Engineer: Which surface of the target does this minibinder cover?

Analyst: A patch of helices and loops on the gammaproteobacterial phosphatase NudJ, where leucines lie among polar and acidic side chains. All structures and binding changes here are computed predictions, not observations.

Engineer: The target sequence is: MSRNRLHLTVAAVVYYQGRFLLVQERDKLSGREVLNQPAGHMEEDEDLLSAVCREVYEETGLTLLPTAWLGLSQLKASNGHTYVRVNFLFEPDSLPPAFRPQDPDILALHWLSRNELLAQKLPPRSQLVLDAIDLCLAGTRLPLSLIQPLC

The starting binder is: MKVTIGDELKSLEEVAEFLLKDEKDKEEVLKKIKEVIAELKSEEGNAYLKKIAKKLGADPKNIKFVDKDGRVYSFSKSTFIFFLHVYADQLQ

Structure prediction before any mutation:
């Protein structure tokens, strides 16, 4: 029996020259628009690295690979569910060109500094969005080799 | 990008060309990549993935994708679809 109140998710902190890639998404439960990193649930039979690359592609159209692991974060959400979030760092060499989200719930993409994100009318989806940015800005860079491949 | 197949190591390009019957026309290759991705996303996607593994001569669990930094990804529909997108981007 799986526990539908515990979620394993991945998130992509995509960092370029002081700015972060944020997706504007509609939360299906509340209908509200929020800002988040490209993120989603790990699927069965999927590596964590594959999961985060897939989410980036689905939500942005970008084919990026992570450069580091930023660690785990956890949130008990307002719906009473617990989210464990595996945060990855992506560091593209250049600002990616115009691209199209594959997921219809992704309404827009933004490149924002931390201060610009805080100034937005739309809120971050959760504290985990800001925490992940702060890990990147603090210089956290864990080697991806600490995450062993799916056996 | 590399692909390990049992004890053998190949480039993603070599694997893709093998599966796409060594087609050299970029437009036709891109078209075939889209068809493969669509099949992987279909209801028959798992069976199709197993067929691909059989063509490559290995059990799916003995096929891995390896990026330029040595990171290893398992052979799954989502992983293969992602790396097919990577290959398609390189052709353009």

What does V72K do?

Analyst: Binder Val72 rests against target Pro149. The substitution is predicted to stabilize the complex, so this variant becomes the template, the best design so far and the basis for the next. Lysine only grazes target Leu49 and Pro149, which does not explain the gain.

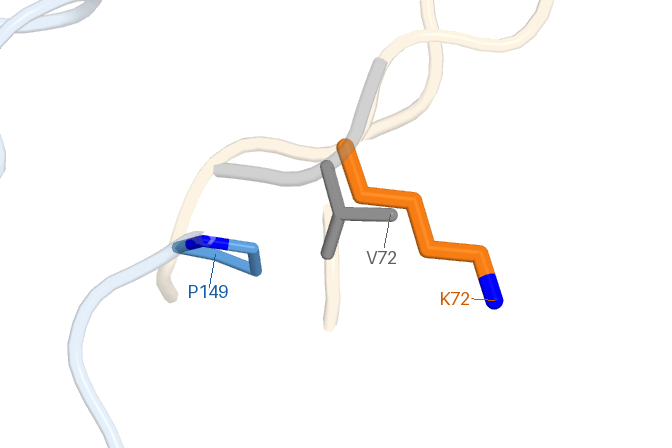
V72K beside target Pro149, with the old side chain gray, the new one orange and the target blue. Here and below, any dashes link polar atoms that lie close in one sampled model; only those that persist from model to model count as bonds in the text.

Engineer: And K64R/R71K/F82Y?

Analyst: Binder Lys64 touches target Pro149, binder Arg71 meets target Leu144, and binder Phe82 lies against target Cys53, Thr63 and Leu65. Predicted binding is much weaker, with no reliable placement of the binder. The added hydroxyl may crowd that patch, but no substitution is isolated.

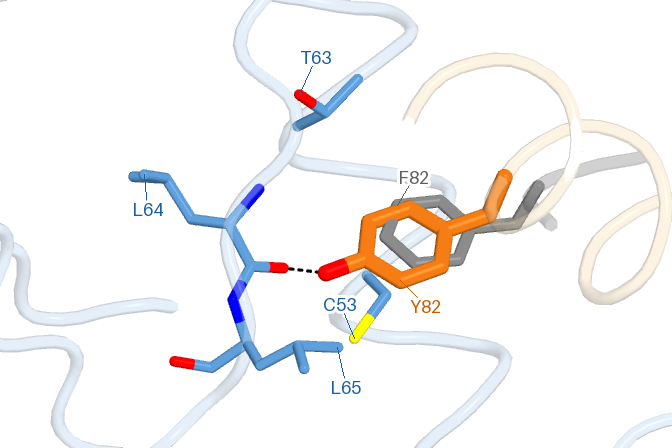
F82Y with target Cys53, Thr63, Leu64 and Leu65.

Engineer: What about R71N?

Analyst: Binder Arg71 reaches from a strand to target Leu144. The calculation favors asparagine, which joins the template. That contact persists, and binder Phe83 gains packing against target Leu65, so a shorter side chain may let the binder settle better.

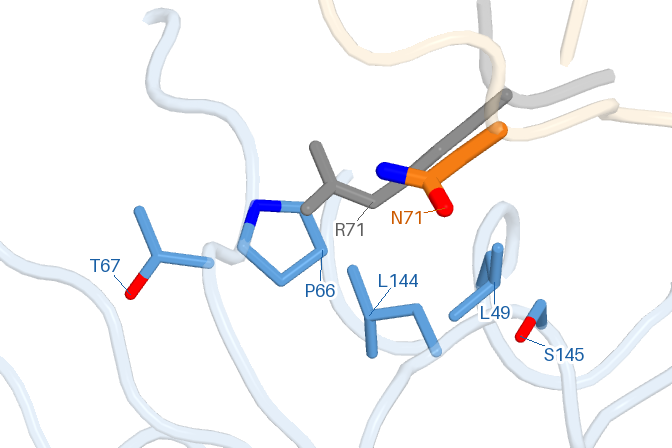
R71N with target Leu49, Pro66, Thr67, Leu144 and Ser145.

Engineer: How does T79Q fare?

Analyst: Thr79, on the binder's interface helix, hydrogen-bonds to target Ser50. Glutamine is predicted to destabilize the complex greatly. No dependable arrangement emerges, perhaps because the longer side chain lacks room.

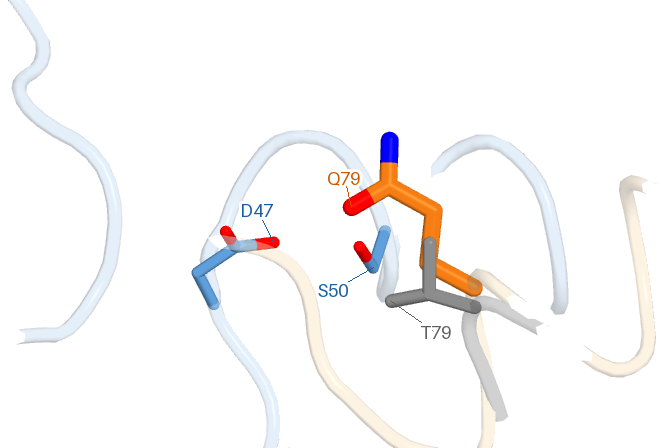
T79Q laid onto the template's pose, with target Asp47 and Ser50.

Engineer: And F82I/H85F/D89Y?

Analyst: Along that helix, binder Phe82 contacts target Cys53, Tyr57, Thr63 and Leu65, while binder His85 and Asp89 hydrogen-bond to target Tyr57 and Thr63, respectively. The calculation strongly disfavors this variant and leaves its docking uncertain. Losing the ring at 82, the hydrogen bonds, or both could be responsible.

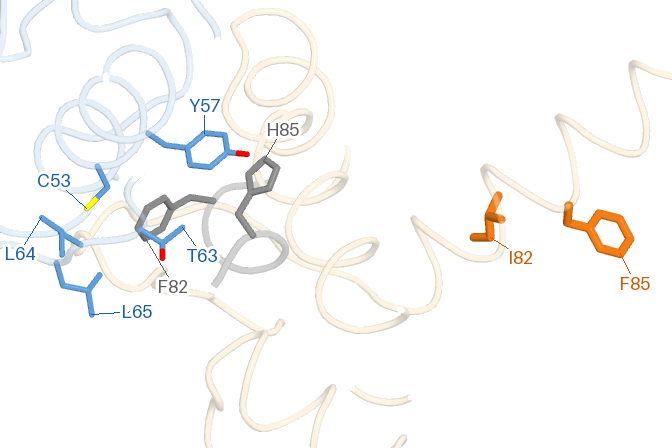
F82I/H85F laid onto the template's pose, with target Cys53, Tyr57, Thr63, Leu64 and Leu65.

Engineer: What happens with S76G?

Analyst: Ser76, in a binder loop, brushes target Asp45. Predicted binding is essentially unchanged, and the template keeps serine. Glycine makes no lasting contact, though binder Thr79 gains packing against target Ser50. The serine probably contributes little.

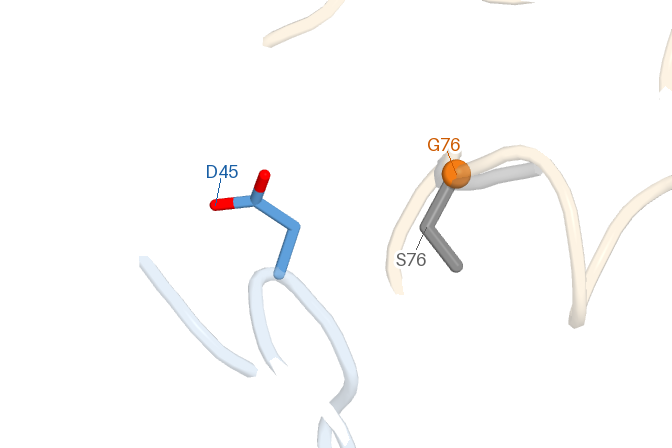
S76G with target Asp45.

Engineer: And F83I?

Analyst: Phe83, on the binder's interface helix, leans on target Leu65. Isoleucine is predicted to be very harmful, and the binder cannot be placed reliably. Although hydrophobic, its branched shape may fit this helical site poorly.

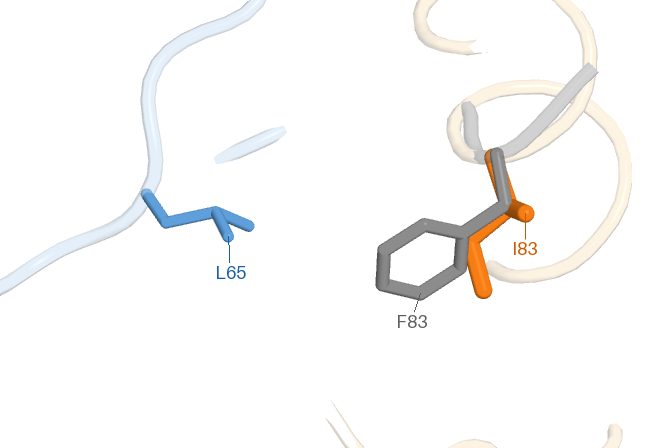
F83I laid onto the template's pose, with target Leu65.

Engineer: What about Y73E/F82L/F83Y?

Analyst: Binder Tyr73 covers target Leu49, while both binder phenylalanines meet the patch around target Leu65. Predicted binding is far weaker, without a well-defined complex. Disrupted aromatic packing is a plausible cause, but this variant cannot apportion the loss.

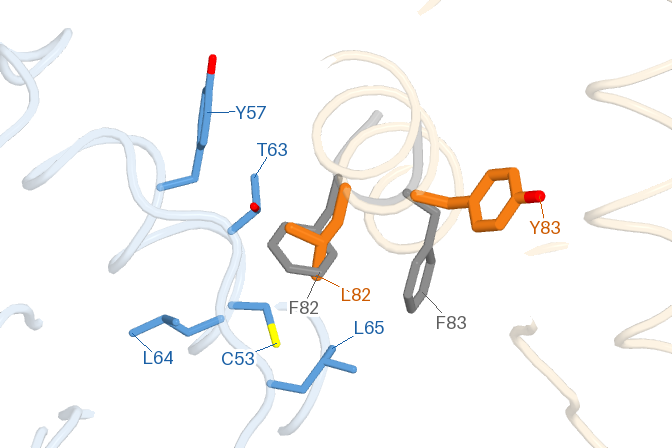
F82L/F83Y laid onto the template's pose, with target Cys53, Tyr57, Thr63, Leu64 and Leu65.

Engineer: How does D67E compare?

Analyst: Asp67, on a binder strand, only skims target Leu65. Glutamate is strongly disfavored by the calculation, which finds no trustworthy binding geometry. The charge is unchanged, and so slight a contact does not explain the loss.

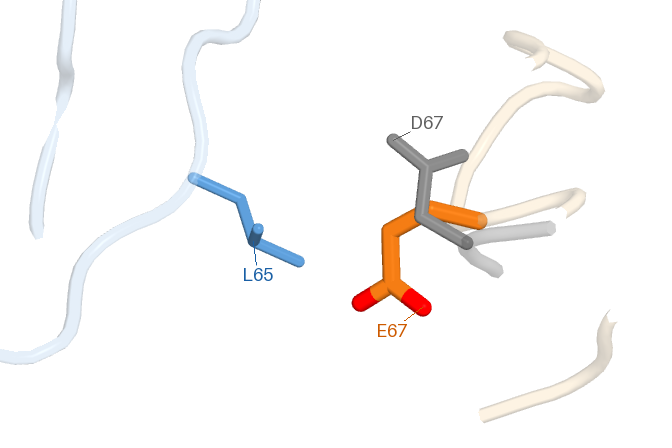
D67E with target Leu65.

Engineer: And F83Q?

Analyst: This again replaces the binder ring lying against target Leu65. It is predicted to be harmful, though less so than isoleucine. Glutamine holds no steady contact. Since the polar replacement costs less than the hydrophobic one, shape or helix preference may matter alongside hydrophobicity.

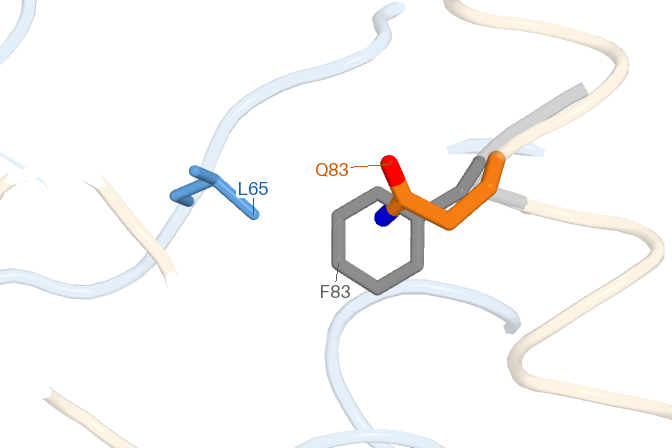
F83Q with target Leu65.

Engineer: What does F82W do?

Analyst: Binder Phe82 nestles among target Cys53, Tyr57, Thr63 and Leu65. Tryptophan is predicted to destabilize the complex. Of those partners it keeps only Cys53 and Leu65, while binder Lys64 loses target Pro149 and binder Phe83 loses target Leu65. The larger ring probably shifts the interface.

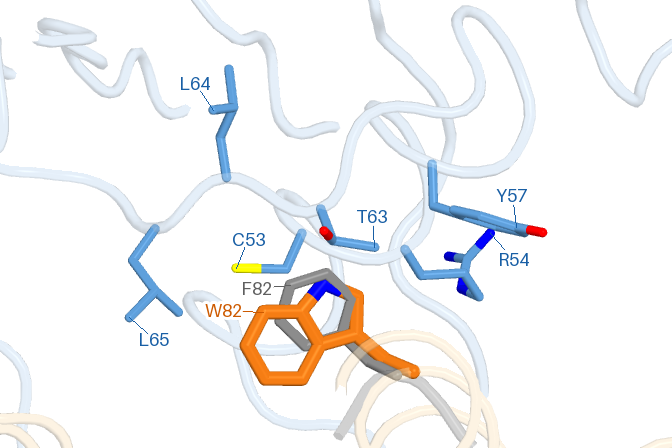
F82W with target Cys53, Arg54, Tyr57, Thr63, Leu64 and Leu65.

Engineer: And H85E?

Analyst: Binder His85 both presses against target Tyr57 and hydrogen-bonds to it. With glutamate, predicted binding is much weaker and the binder's position is unresolved. A carboxylate can accept a hydrogen bond, but probably cannot replace the ring's packing.

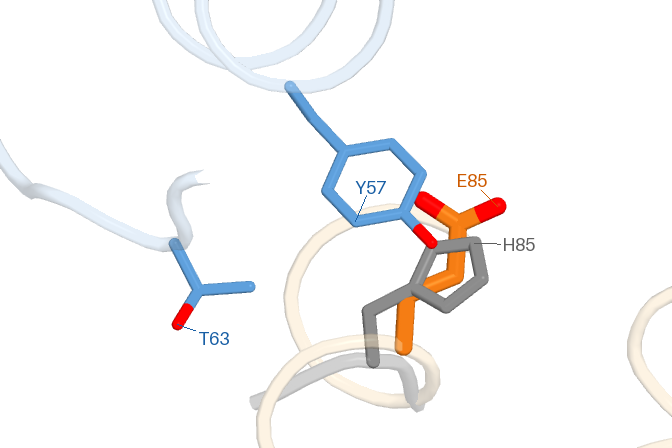
H85E laid onto the template's pose, with target Tyr57 and Thr63.

Engineer: What about Y73E alone?

Analyst: Binder Tyr73 extends from a strand onto target Leu49. The substitution is predicted to be very harmful, leaving no convincing docked structure. Putting a charge against leucine is likely costly. This alone could account for the result of Y73E/F82L/F83Y, so the effects of the other two substitutions remain unknown.

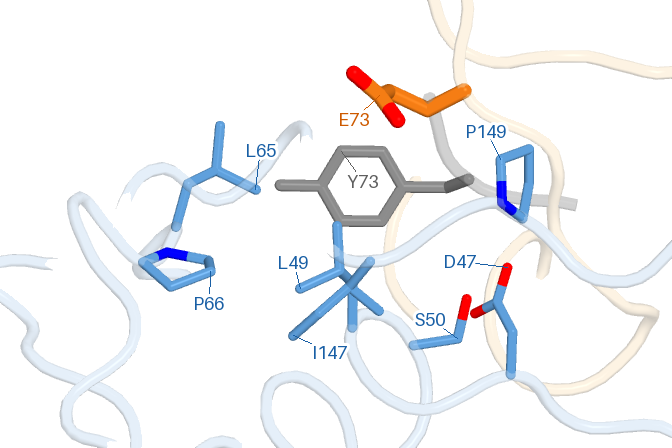
Y73E laid onto the template's pose, with target residues including Leu49, Leu65 and Pro149.

Engineer: How does T79S fare?

Analyst: Binder Thr79 makes the hydrogen bond to target Ser50. Serine is predicted to stabilize the complex greatly and enters the template. It only grazes that partner, but binder Ser74 gains packing against target Asp47 and a hydrogen bond to the backbone of target Leu150. Removing a methyl group may allow a closer approach, consistent with the result for the larger glutamine.

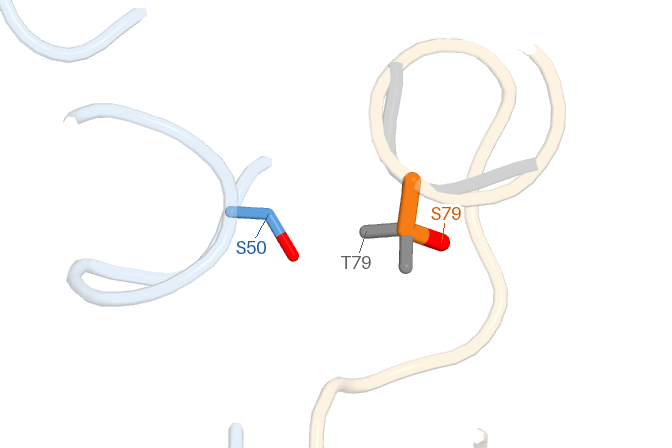
T79S with target Ser50.

Engineer: And D69N?

Analyst: Asp69, in a binder loop, has no persistent target contact. The substitution is predicted to be harmless but offers no clear gain, so the template stands. Asparagine brushes target Pro66 and Thr67. Binder Met1 and Asp67 gain packing against target Leu65 as binder Phe83 loses it, and binder Ser74 loses its packing against target Asp47. These shifts may cancel.

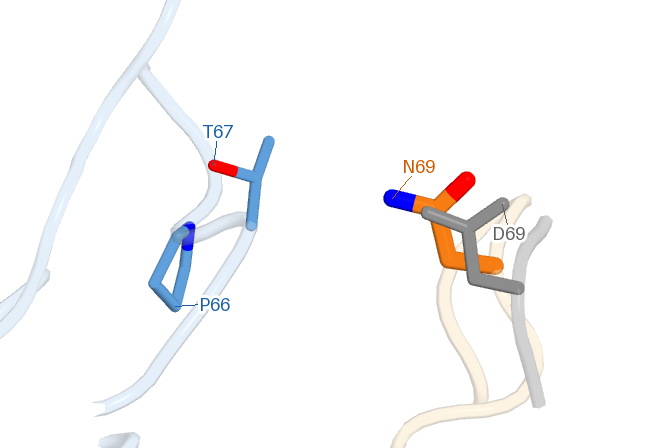
D69N with target Pro66 and Thr67.

Engineer: What about T4K/A16F/D69N?

Analyst: Binder Thr4 is on the first strand and Ala16 on the first helix; like Asp69, neither steadily touches the target. The calculation favors the combination, which becomes the template. None of the new side chains holds a target contact, but binder Met1 and Asp67 gain packing against target Leu65, with no contacts lost. Since D69N alone is neutral, T4K, A16F or both probably help indirectly, perhaps together with it.

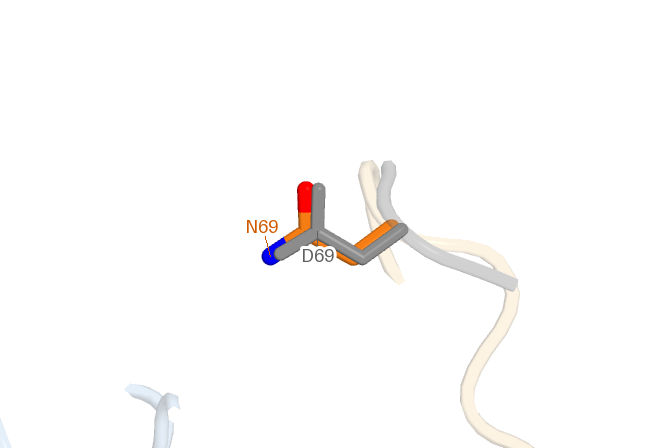
D69N, with no target residue close enough to be drawn.

Engineer: Which design ranks best overall?

Analyst: The one carrying T4K/A16F/D69N/R71N/V72K/T79S, whose predicted binding is far stronger than the starting binder's, with a confidently modelled interface. Its sequence is: MKVKIGDELKSLEEVFEFLLKDEKDKEEVLKKIKEVIAELKSEEGNAYLKKIAKKLGADPKNIKFVDKNGNKYSFSKSSFIFFLHVYADQLQ

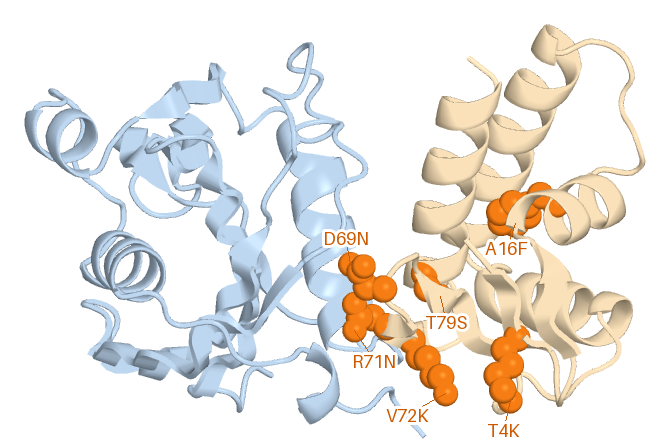
The final complex, with the target pale blue, the binder pale orange and side chains that differ from the start as orange spheres.

Engineer: So what does this target want from a binder?

Analyst: The predictions favor rings at the core: binder Tyr73 on target Leu49, binder Phe82 among target Cys53, Tyr57, Thr63 and Leu65, binder Phe83 on target Leu65, and binder His85 on target Tyr57. Around them, binder Ser74, Ser78 and Asp89 hydrogen-bond to target Asp47, Glu46 and Thr63, respectively, though none is varied alone.

Elsewhere on the binder, the predictions prefer a small serine at 79, asparagine at 71 and lysine at 72. They argue against glutamate at 67, 73 or 85, a long side chain at 79, a larger ring at 82, and giving up the ring at 83.